The target is the transcriptional regulator MraZ from Luteitalea sp., and the sequence used is: MSLRGSIKARIDDKGRLKVPTVFRAAVEQDHGTGLYITSLNSTGNHVRIYPLPVWEEIEAKLNSMSTTHPVRNKFLKVTSFYGQVAELDSQGRVLIHPRLREAAAMVGDVDVVGALNHLQVWNYERLLAEIHAEPLTDTELGDLPI

Our starting minibinder is: SESARKAWRLYVEFIRELLRIFDKIDEDELFDEGAEILEEFQNSAQNGNLEEIEKKYEEAAKKLEELLEKQ

Predicted structure:
Amino acid sequence: MSLRGSIKARIDDKGRLKVPTVFRAAVEQDHGTGLYITSLNSTGNHVRIYPLPVWEEIEAKLNSMSTTHPVRNKFLKVTSFYGQVAELDSQGRVLIHPRLREAAAMVGDVDVVGALNHLQVWNYERLLAEIHAEPLTDTELGDLPI
Amino acid sequence: SESARKAWRLYVEFIRELLRIFDKIDEDELFDEGAEILEEFQNSAQNGNLEEIEKKYEEAAKKLEELLEKQ
Repeated sequence: MSLRGSIKARIDDKGRLKVPTVFRAAVEQDHGTGLYITSLNSTGNHVRIYPLPVWEEIEAKLNSMSTTHPVRNKFLKVTSFYGQVAELDSQGRVLIHPRLREAAAMVGDVDVVGALNHLQVWNYERLLAEIHAEPLTDTELGDLPI
Repeated sequence: SESARKAWRLYVEFIRELLRIFDKIDEDELFDEGAEILEEFQNSAQNGNLEEIEKKYEEAAKKLEELLEKQ
């Protein structure tokens, strides 16, 4: 499974995201309907939707690290604060819990971005501002094996 | 630990089942009540032992089914 591209979607008045059909199909086919929804940003400025098996692999890797590793501890603090288990419903919707939904401005129109093994959900203006604030430089591009 | 992994797996199984029941609730006032039941389960059971998780699941499932019957 490799999730790619950006597709507009909606958050309804109950805080449910309608996951775009192509992303839903790919996730359900490989990983079922169980999800882990969190943020890696300390302010919770966007939503990350991991298939539950993918998230469990991430946790297994963290469990193999030293419990005093400072980056591990920062990661766990942020992802536990914003994180909850979730489920795709029969209509391909998922409820984003209030703490993360409020922090990430998950209302109305949003963008669902494929990030290979998970989805990211962004308020559009925030996504655009993030891309513009952190431009990919020619030096950084040269560091990638592409 | 193995015990912590078993508790997490049971919690995940139960919260996913509660979410599937909750999906059947559509009325606005019942939805809000159901969301509170889910939040209470998560807060009280996520770090519980097996017995605590089972007890909290039974309580939450009963409450959600009662809401569904009102609909």

Every structure and binding outcome here is a computer prediction, and none is a measurement.

Once the binder has leucine in place of both Arg16 and Phe31, its predicted interaction with the target is severely undermined. In the starting design, Arg16 on the first helix lies against the target's Gly34 and forms a salt bridge with Glu87, while Phe31 on the second helix rests on the target's Lys14. Leucine offers neither the charge nor the ring. The variant cannot be placed reliably, and we can't say which swap is responsible.

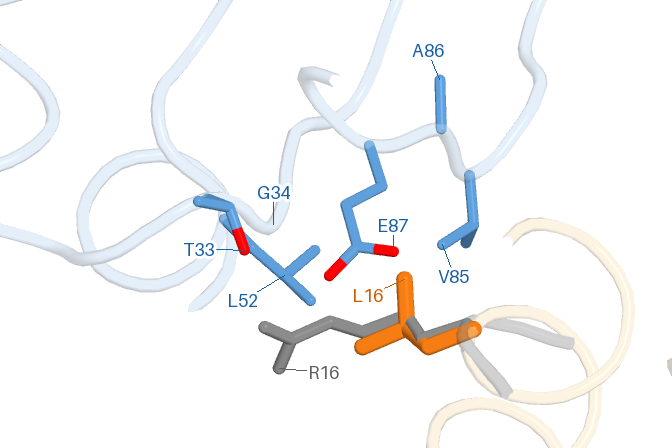
Leucine in place of Arg16 near the target's Gly34 and Glu87, with the old side chain gray, the new one orange and target residues blue. In every panel, a dashed line is a polar contact in that particular model; some don't hold up in repeat predictions, and the text doesn't count them.

The next variant puts tryptophan in place of Asp28, and predicted affinity falls far below that of the parent, our best design so far. Asp28, on the second helix, pairs with the positive charge of the target's Lys14. No dependable pose emerges with tryptophan, perhaps because that salt bridge is gone, perhaps because the ring is too bulky.

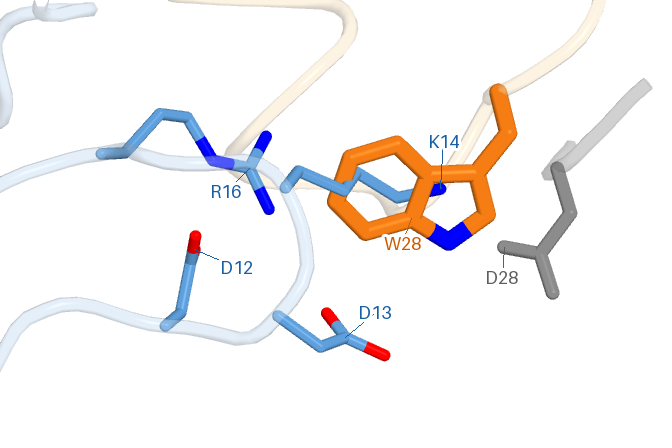
Tryptophan in place of Asp28, overlaid on the parent's pose near the target's Asp13 and Lys14.

For arginine in place of Leu19, serine in place of Asp26 and histidine in place of Phe31, the prediction is a major setback. In the parent, Leu19 sits against the target's Ala86 and Glu87, while the target's Lys14 meets Phe31 and just grazes Asp26 in the binder's loop. Making hydrophobic contact residues polar could be the trouble, but the swaps come together and the new pose is uncertain.

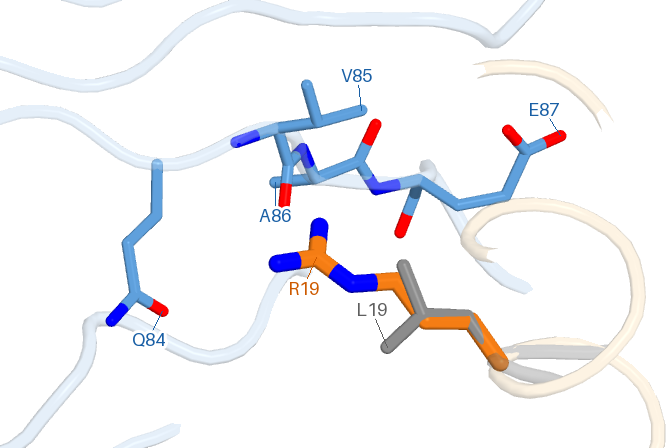
Arginine in place of Leu19, overlaid on the parent's pose near the target's Ala86 and Glu87.

If we put asparagine in place of Arg20, binding is expected to weaken. Arg20 reaches from the first helix to form another salt bridge with the target's Glu87. Asparagine is shorter and uncharged, so the loss probably reflects that missing attraction, though we have no trustworthy pose to inspect.

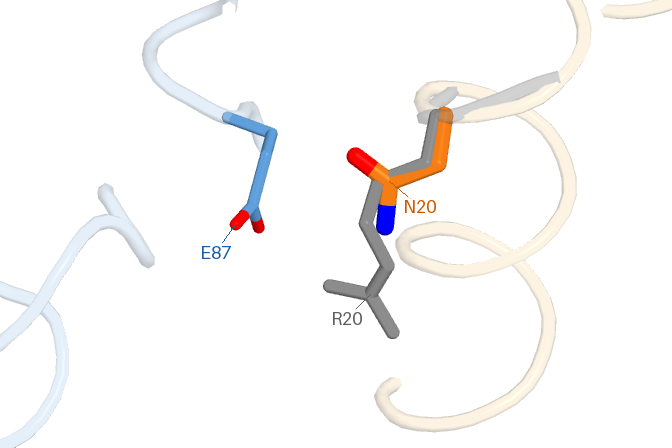
Asparagine in place of Arg20, beside the target's Glu87.

Introducing phenylalanine in place of Tyr11 and asparagine in place of Asp23 raises predicted binding, and this becomes the parent. Tyr11 only brushes the target's Val85, and phenylalanine makes no lasting contact. Asp23 has a salt bridge with the target's Arg93, but also sits close to its negatively charged Asp89. Asparagine gives up the bridge, stays against Asp89 and hydrogen bonds to the backbone of the target's Glu87. Relief of charge repulsion is a plausible explanation, although neither swap is tested alone. Elsewhere, the binder's Asp26 engages the target's Lys14 and Arg16, while the binder's Trp8 leaves Val85.

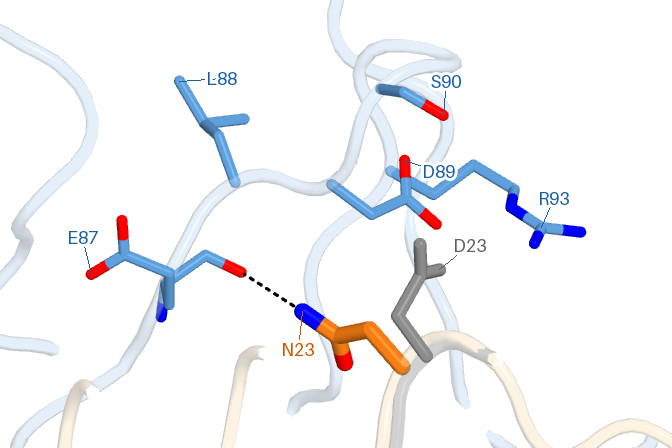
Asparagine in place of Asp23, near the target's Glu87, Asp89 and Arg93.

Once tyrosine stands in place of Phe31, the modelled interaction is weaker. In this parent, the phenylalanine ring touches both Lys14 and Leu95 of the target, and tyrosine keeps only Lys14. The two side chains differ by just a hydroxyl, which suggests that this spot prefers a wholly nonpolar ring.

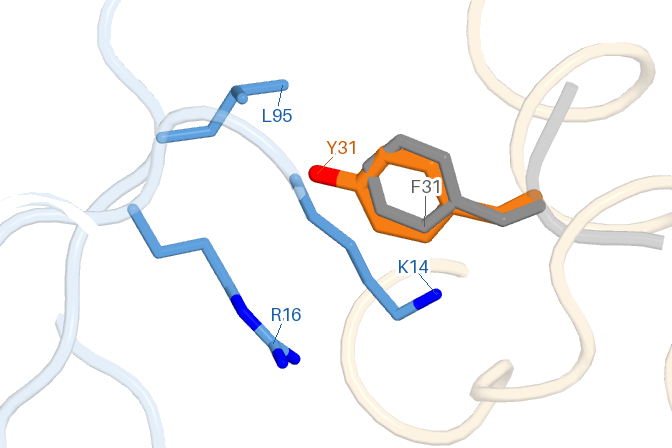
Tyrosine in place of Phe31, near the target's Lys14, Arg16 and Leu95.

Now take a variant with phenylalanine in place of Arg16, tyrosine in place of Phe31 and methionine in place of Gln46; computed affinity drops relative to the parent. Phe16 still covers the target's Gly34 and Glu87, without the salt bridge. Tyr31 again misses the target's Leu95, and position 46 has no steady contact either way. Since the tyrosine is unfavorable by itself, we learn little about its companions.

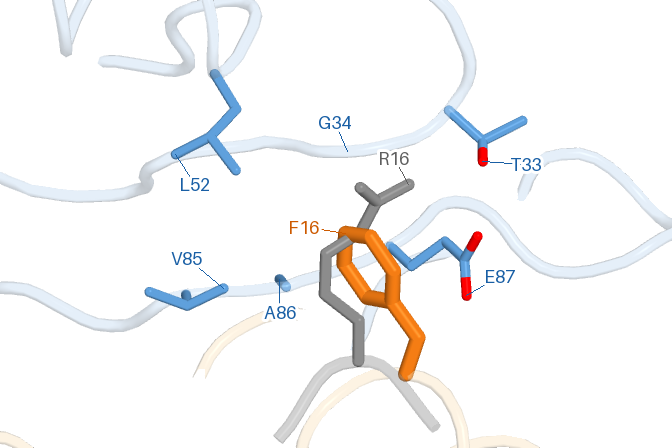
Phenylalanine in place of Arg16, near the target's Gly34 and Glu87.

For glutamate in place of Asn43, the predicted verdict is a neutral change, and we keep the parent. Neither side chain at this second-helix position holds on to the target, so the added charge presumably has little to act on.

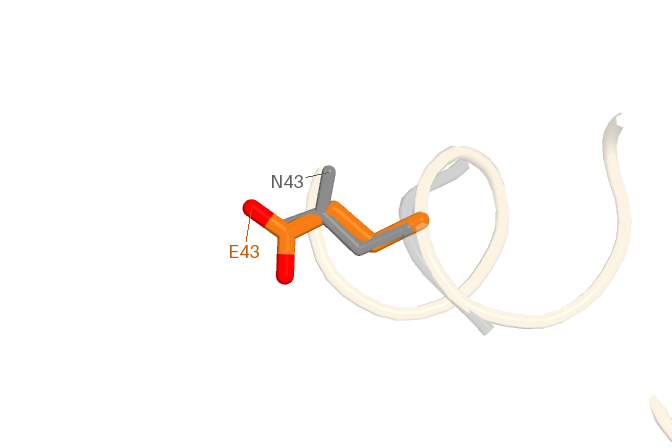
Glutamate in place of Asn43, with no target residue close enough to draw.

If we put phenylalanine in place of Arg16, leucine in place of Phe22 and valine in place of Ala35, binding is predicted to improve greatly, and all three swaps carry forward. Phe16 loses the salt bridge but lies against the target's Gly34 and Glu87. Leu22 only skims the target's Leu95, where Phe22 made real contact, while Val35 reaches the target's Pro98, which the smaller alanine did not.

The whole pose also shifts. The binder's Trp8 now hydrogen bonds to the target's Glu56 and returns to Val85, and the binder's Val12 meets the target's Leu52. In exchange, Asn23 lets go of the target's Glu87 and Asp89. The gain may come from a better nonpolar fit, but this variant alone can't divide the credit.

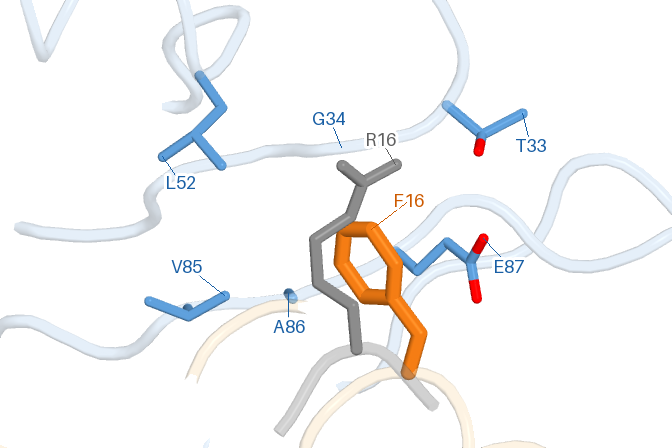
Phenylalanine in place of Arg16, among the target's Gly34, Leu52, Val85 and Glu87.

Introducing methionine in place of Arg9 and aspartate in place of Glu39 lowers predicted binding. Arg9 has a glancing contact with the target's Glu56, which methionine lacks. Asp39 stays against the target's His97, as glutamate did, and even adds a hydrogen bond to it. These contacts don't clearly explain the decline, but they remind us that an extra hydrogen bond guarantees nothing.

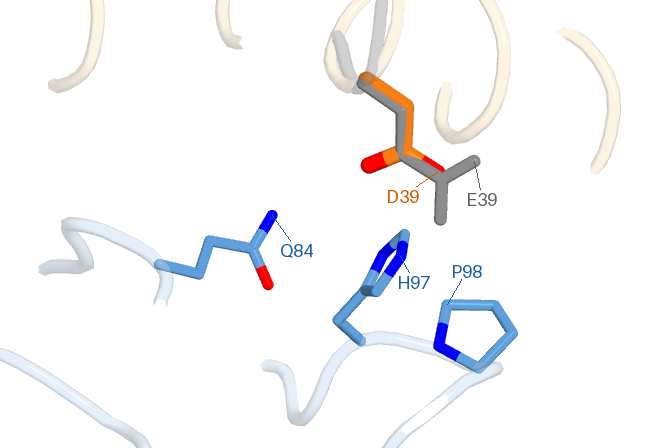
Aspartate in place of Glu39, near the target's Gln84, His97 and Pro98.

Once we have lysine in place of Arg9, threonine in place of Val12 and methionine in place of Phe31, the predicted interaction is badly undermined. The parent's Arg9 is at the fringe, but Val12 nestles against the target's Leu52 and Val85, and Phe31 against its Lys14 and Leu95. Threonine would bring a hydroxyl into a greasy patch, and methionine replaces a flat ring with a flexible chain. Either might hurt, and there is no reliable pose to consult.

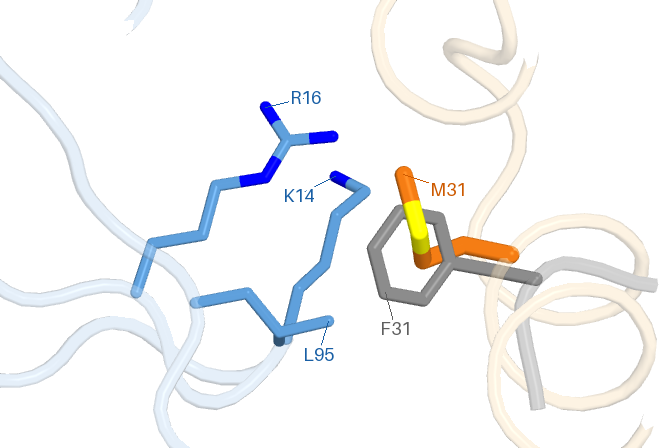
Methionine in place of Phe31, near the target's Lys14, Arg16 and Leu95.

Another variant carries tryptophan in place of Ile15 and glutamine in place of Phe31; its modelled affinity is far below the parent's. Ile15, on the first helix, leans on the target's Val85, where tryptophan may be too large. Glutamine takes away the ring that meets the target's Lys14 and Leu95. Both are only possible causes, as the variant finds no convincing placement.

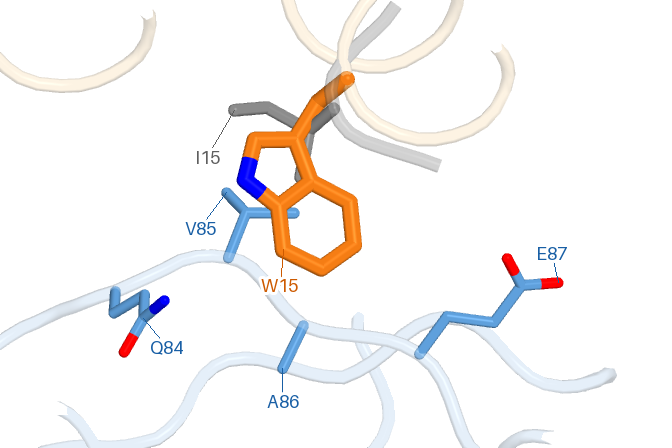
Tryptophan in place of Ile15, near the target's Gln84, Val85 and Ala86.

Leucine in place of Phe11 comes out as a neutral change in predicted binding, so the parent stays. Phe11 makes only marginal contact with the target's Val85, and leucine makes none that persists. The interface appears not to need a ring here.

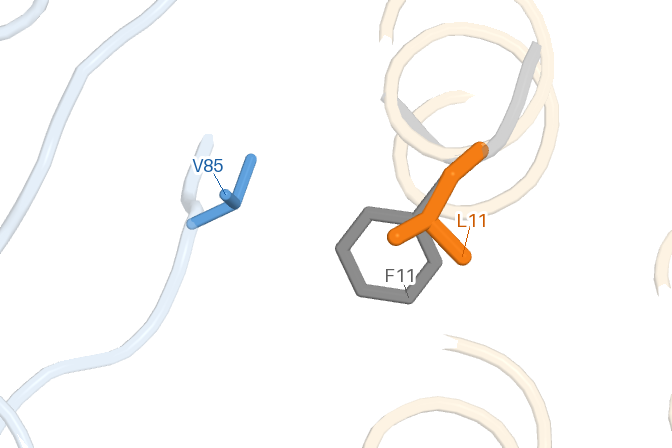
Leucine in place of Phe11, beside the target's Val85.

If arginine goes back in place of Phe16, binding is expected to weaken sharply. Arginine keeps the contacts with the target's Gly34 and Glu87, restores the salt bridge and adds a hydrogen bond to the target's Thr33, while the binder's Glu39 comes away from the target's His97. This single reversal shows that Phe16 matters in this parent. Perhaps a flat ring suits the surface over a glycine, whereas arginine's polar bonds fail to repay the cost of shedding water.

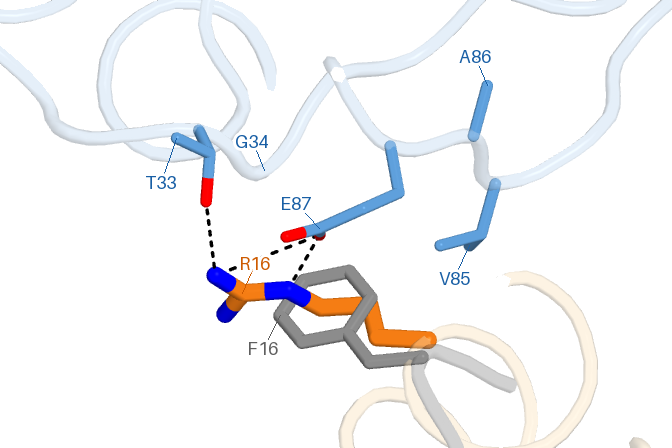
Arginine in place of Phe16, near the target's Thr33, Gly34 and Glu87.

Introducing valine in place of Glu39 raises predicted binding, and gives us a new parent. Both side chains rest against the target's His97, so the partner is unchanged. A compact nonpolar group may simply sit against the histidine ring more comfortably than a flexible, charged one.

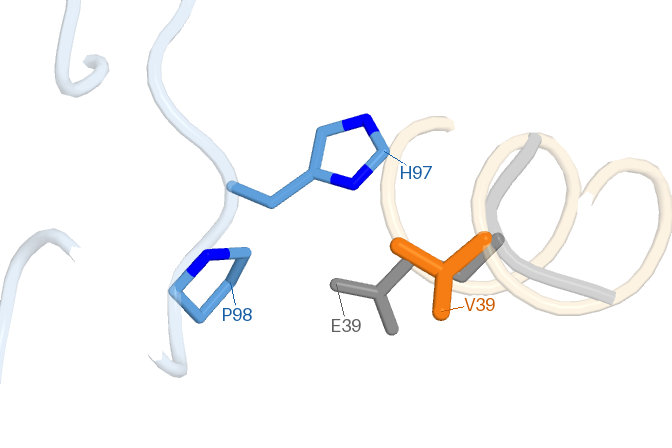
Valine in place of Glu39, beside the target's His97 and Pro98.

Once alanine is in place of Glu27 and leucine in place of Phe31, the computed interaction is much weaker. Glu27, in the loop, hardly reaches the target's Lys14, whereas Phe31 lies against it. The variant has no well-defined pose. Earlier results make the lost ring the likelier cause, though removing a negative charge near the lysine could contribute.

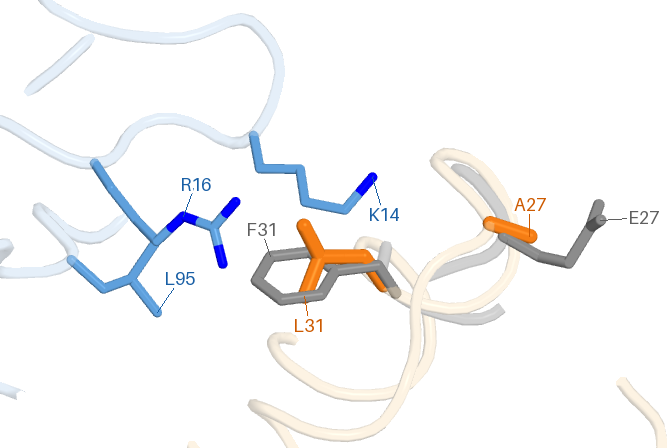
Leucine in place of Phe31 and alanine in place of Glu27, overlaid on the parent's pose near the target's Lys14, Arg16 and Leu95.

In the variant with phenylalanine in place of Leu19 and isoleucine in place of Leu38, predicted affinity decreases from the parent's. Phe19 keeps the target's Ala86 and adds Leu95, while position 38 trades faint contacts with the target's Leu95 and His97 for one with Gln84. The binder's Val35 and Gln42 gain contacts too, but Val39 loses His97. That loss may outweigh the gains, though the contacts don't settle it.

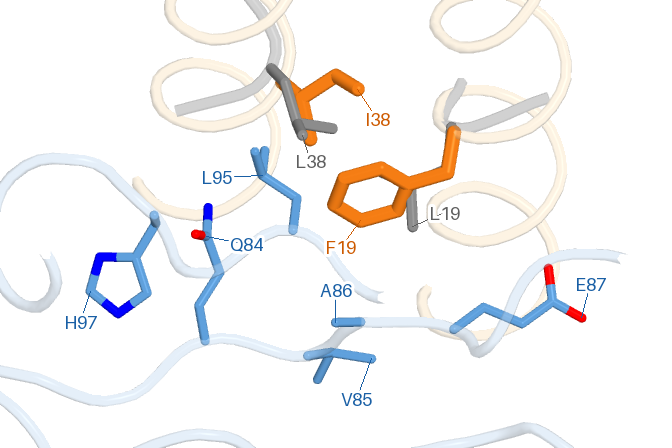
Phenylalanine in place of Leu19 and isoleucine in place of Leu38, near the target's Gln84, Ala86, Leu95 and His97.

The best design, then, carries Phe11, Phe16, Leu22, Asn23, Val35 and Val39. Its interface is confidently modelled, and it is predicted to bind far better than the starting design. Its sequence is: SESARKAWRLFVEFIFELLRILNKIDEDELFDEGVEILVEFQNSAQNGNLEEIEKKYEEAAKKLEELLEKQ

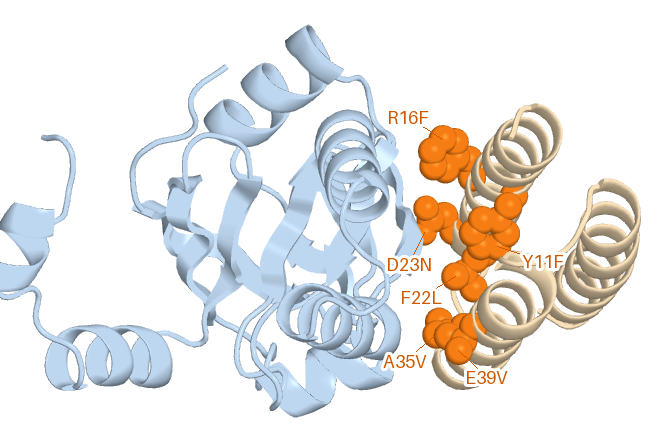
The whole final complex, with the target pale blue, the binder pale orange and side chains that differ from the start as orange spheres.

So what does MraZ want from a binder? The predictions favor a largely nonpolar face on the first helix, with Trp8, Val12 and Ile15 around the target's Val85, and Leu19 on its Ala86. Over the target's Gly34 and Glu87, they strongly prefer phenylalanine to arginine at position 16, at least alongside Leu22 and Val35. On the second helix, they favor Phe31 against the target's Lys14 and small hydrophobic residues facing its His97 and Pro98, with direct evidence for Val39 and only shared evidence for Val35.

Around that core, they favor a positive side chain at position 20 for the target's Glu87 and a negative one at 28 for its Lys14. The best design also has a neutral Asn23, which ends up hydrogen bonded to the target's Arg16. Positions 11 and 43 tolerate the swaps tried. The predictions argue against removing the charges at 20 and 28, and against replacing Phe31: every variant lacking it fares worse, although only tyrosine is tested alone. They also warn against choosing a side chain just because it adds a salt bridge or a hydrogen bond.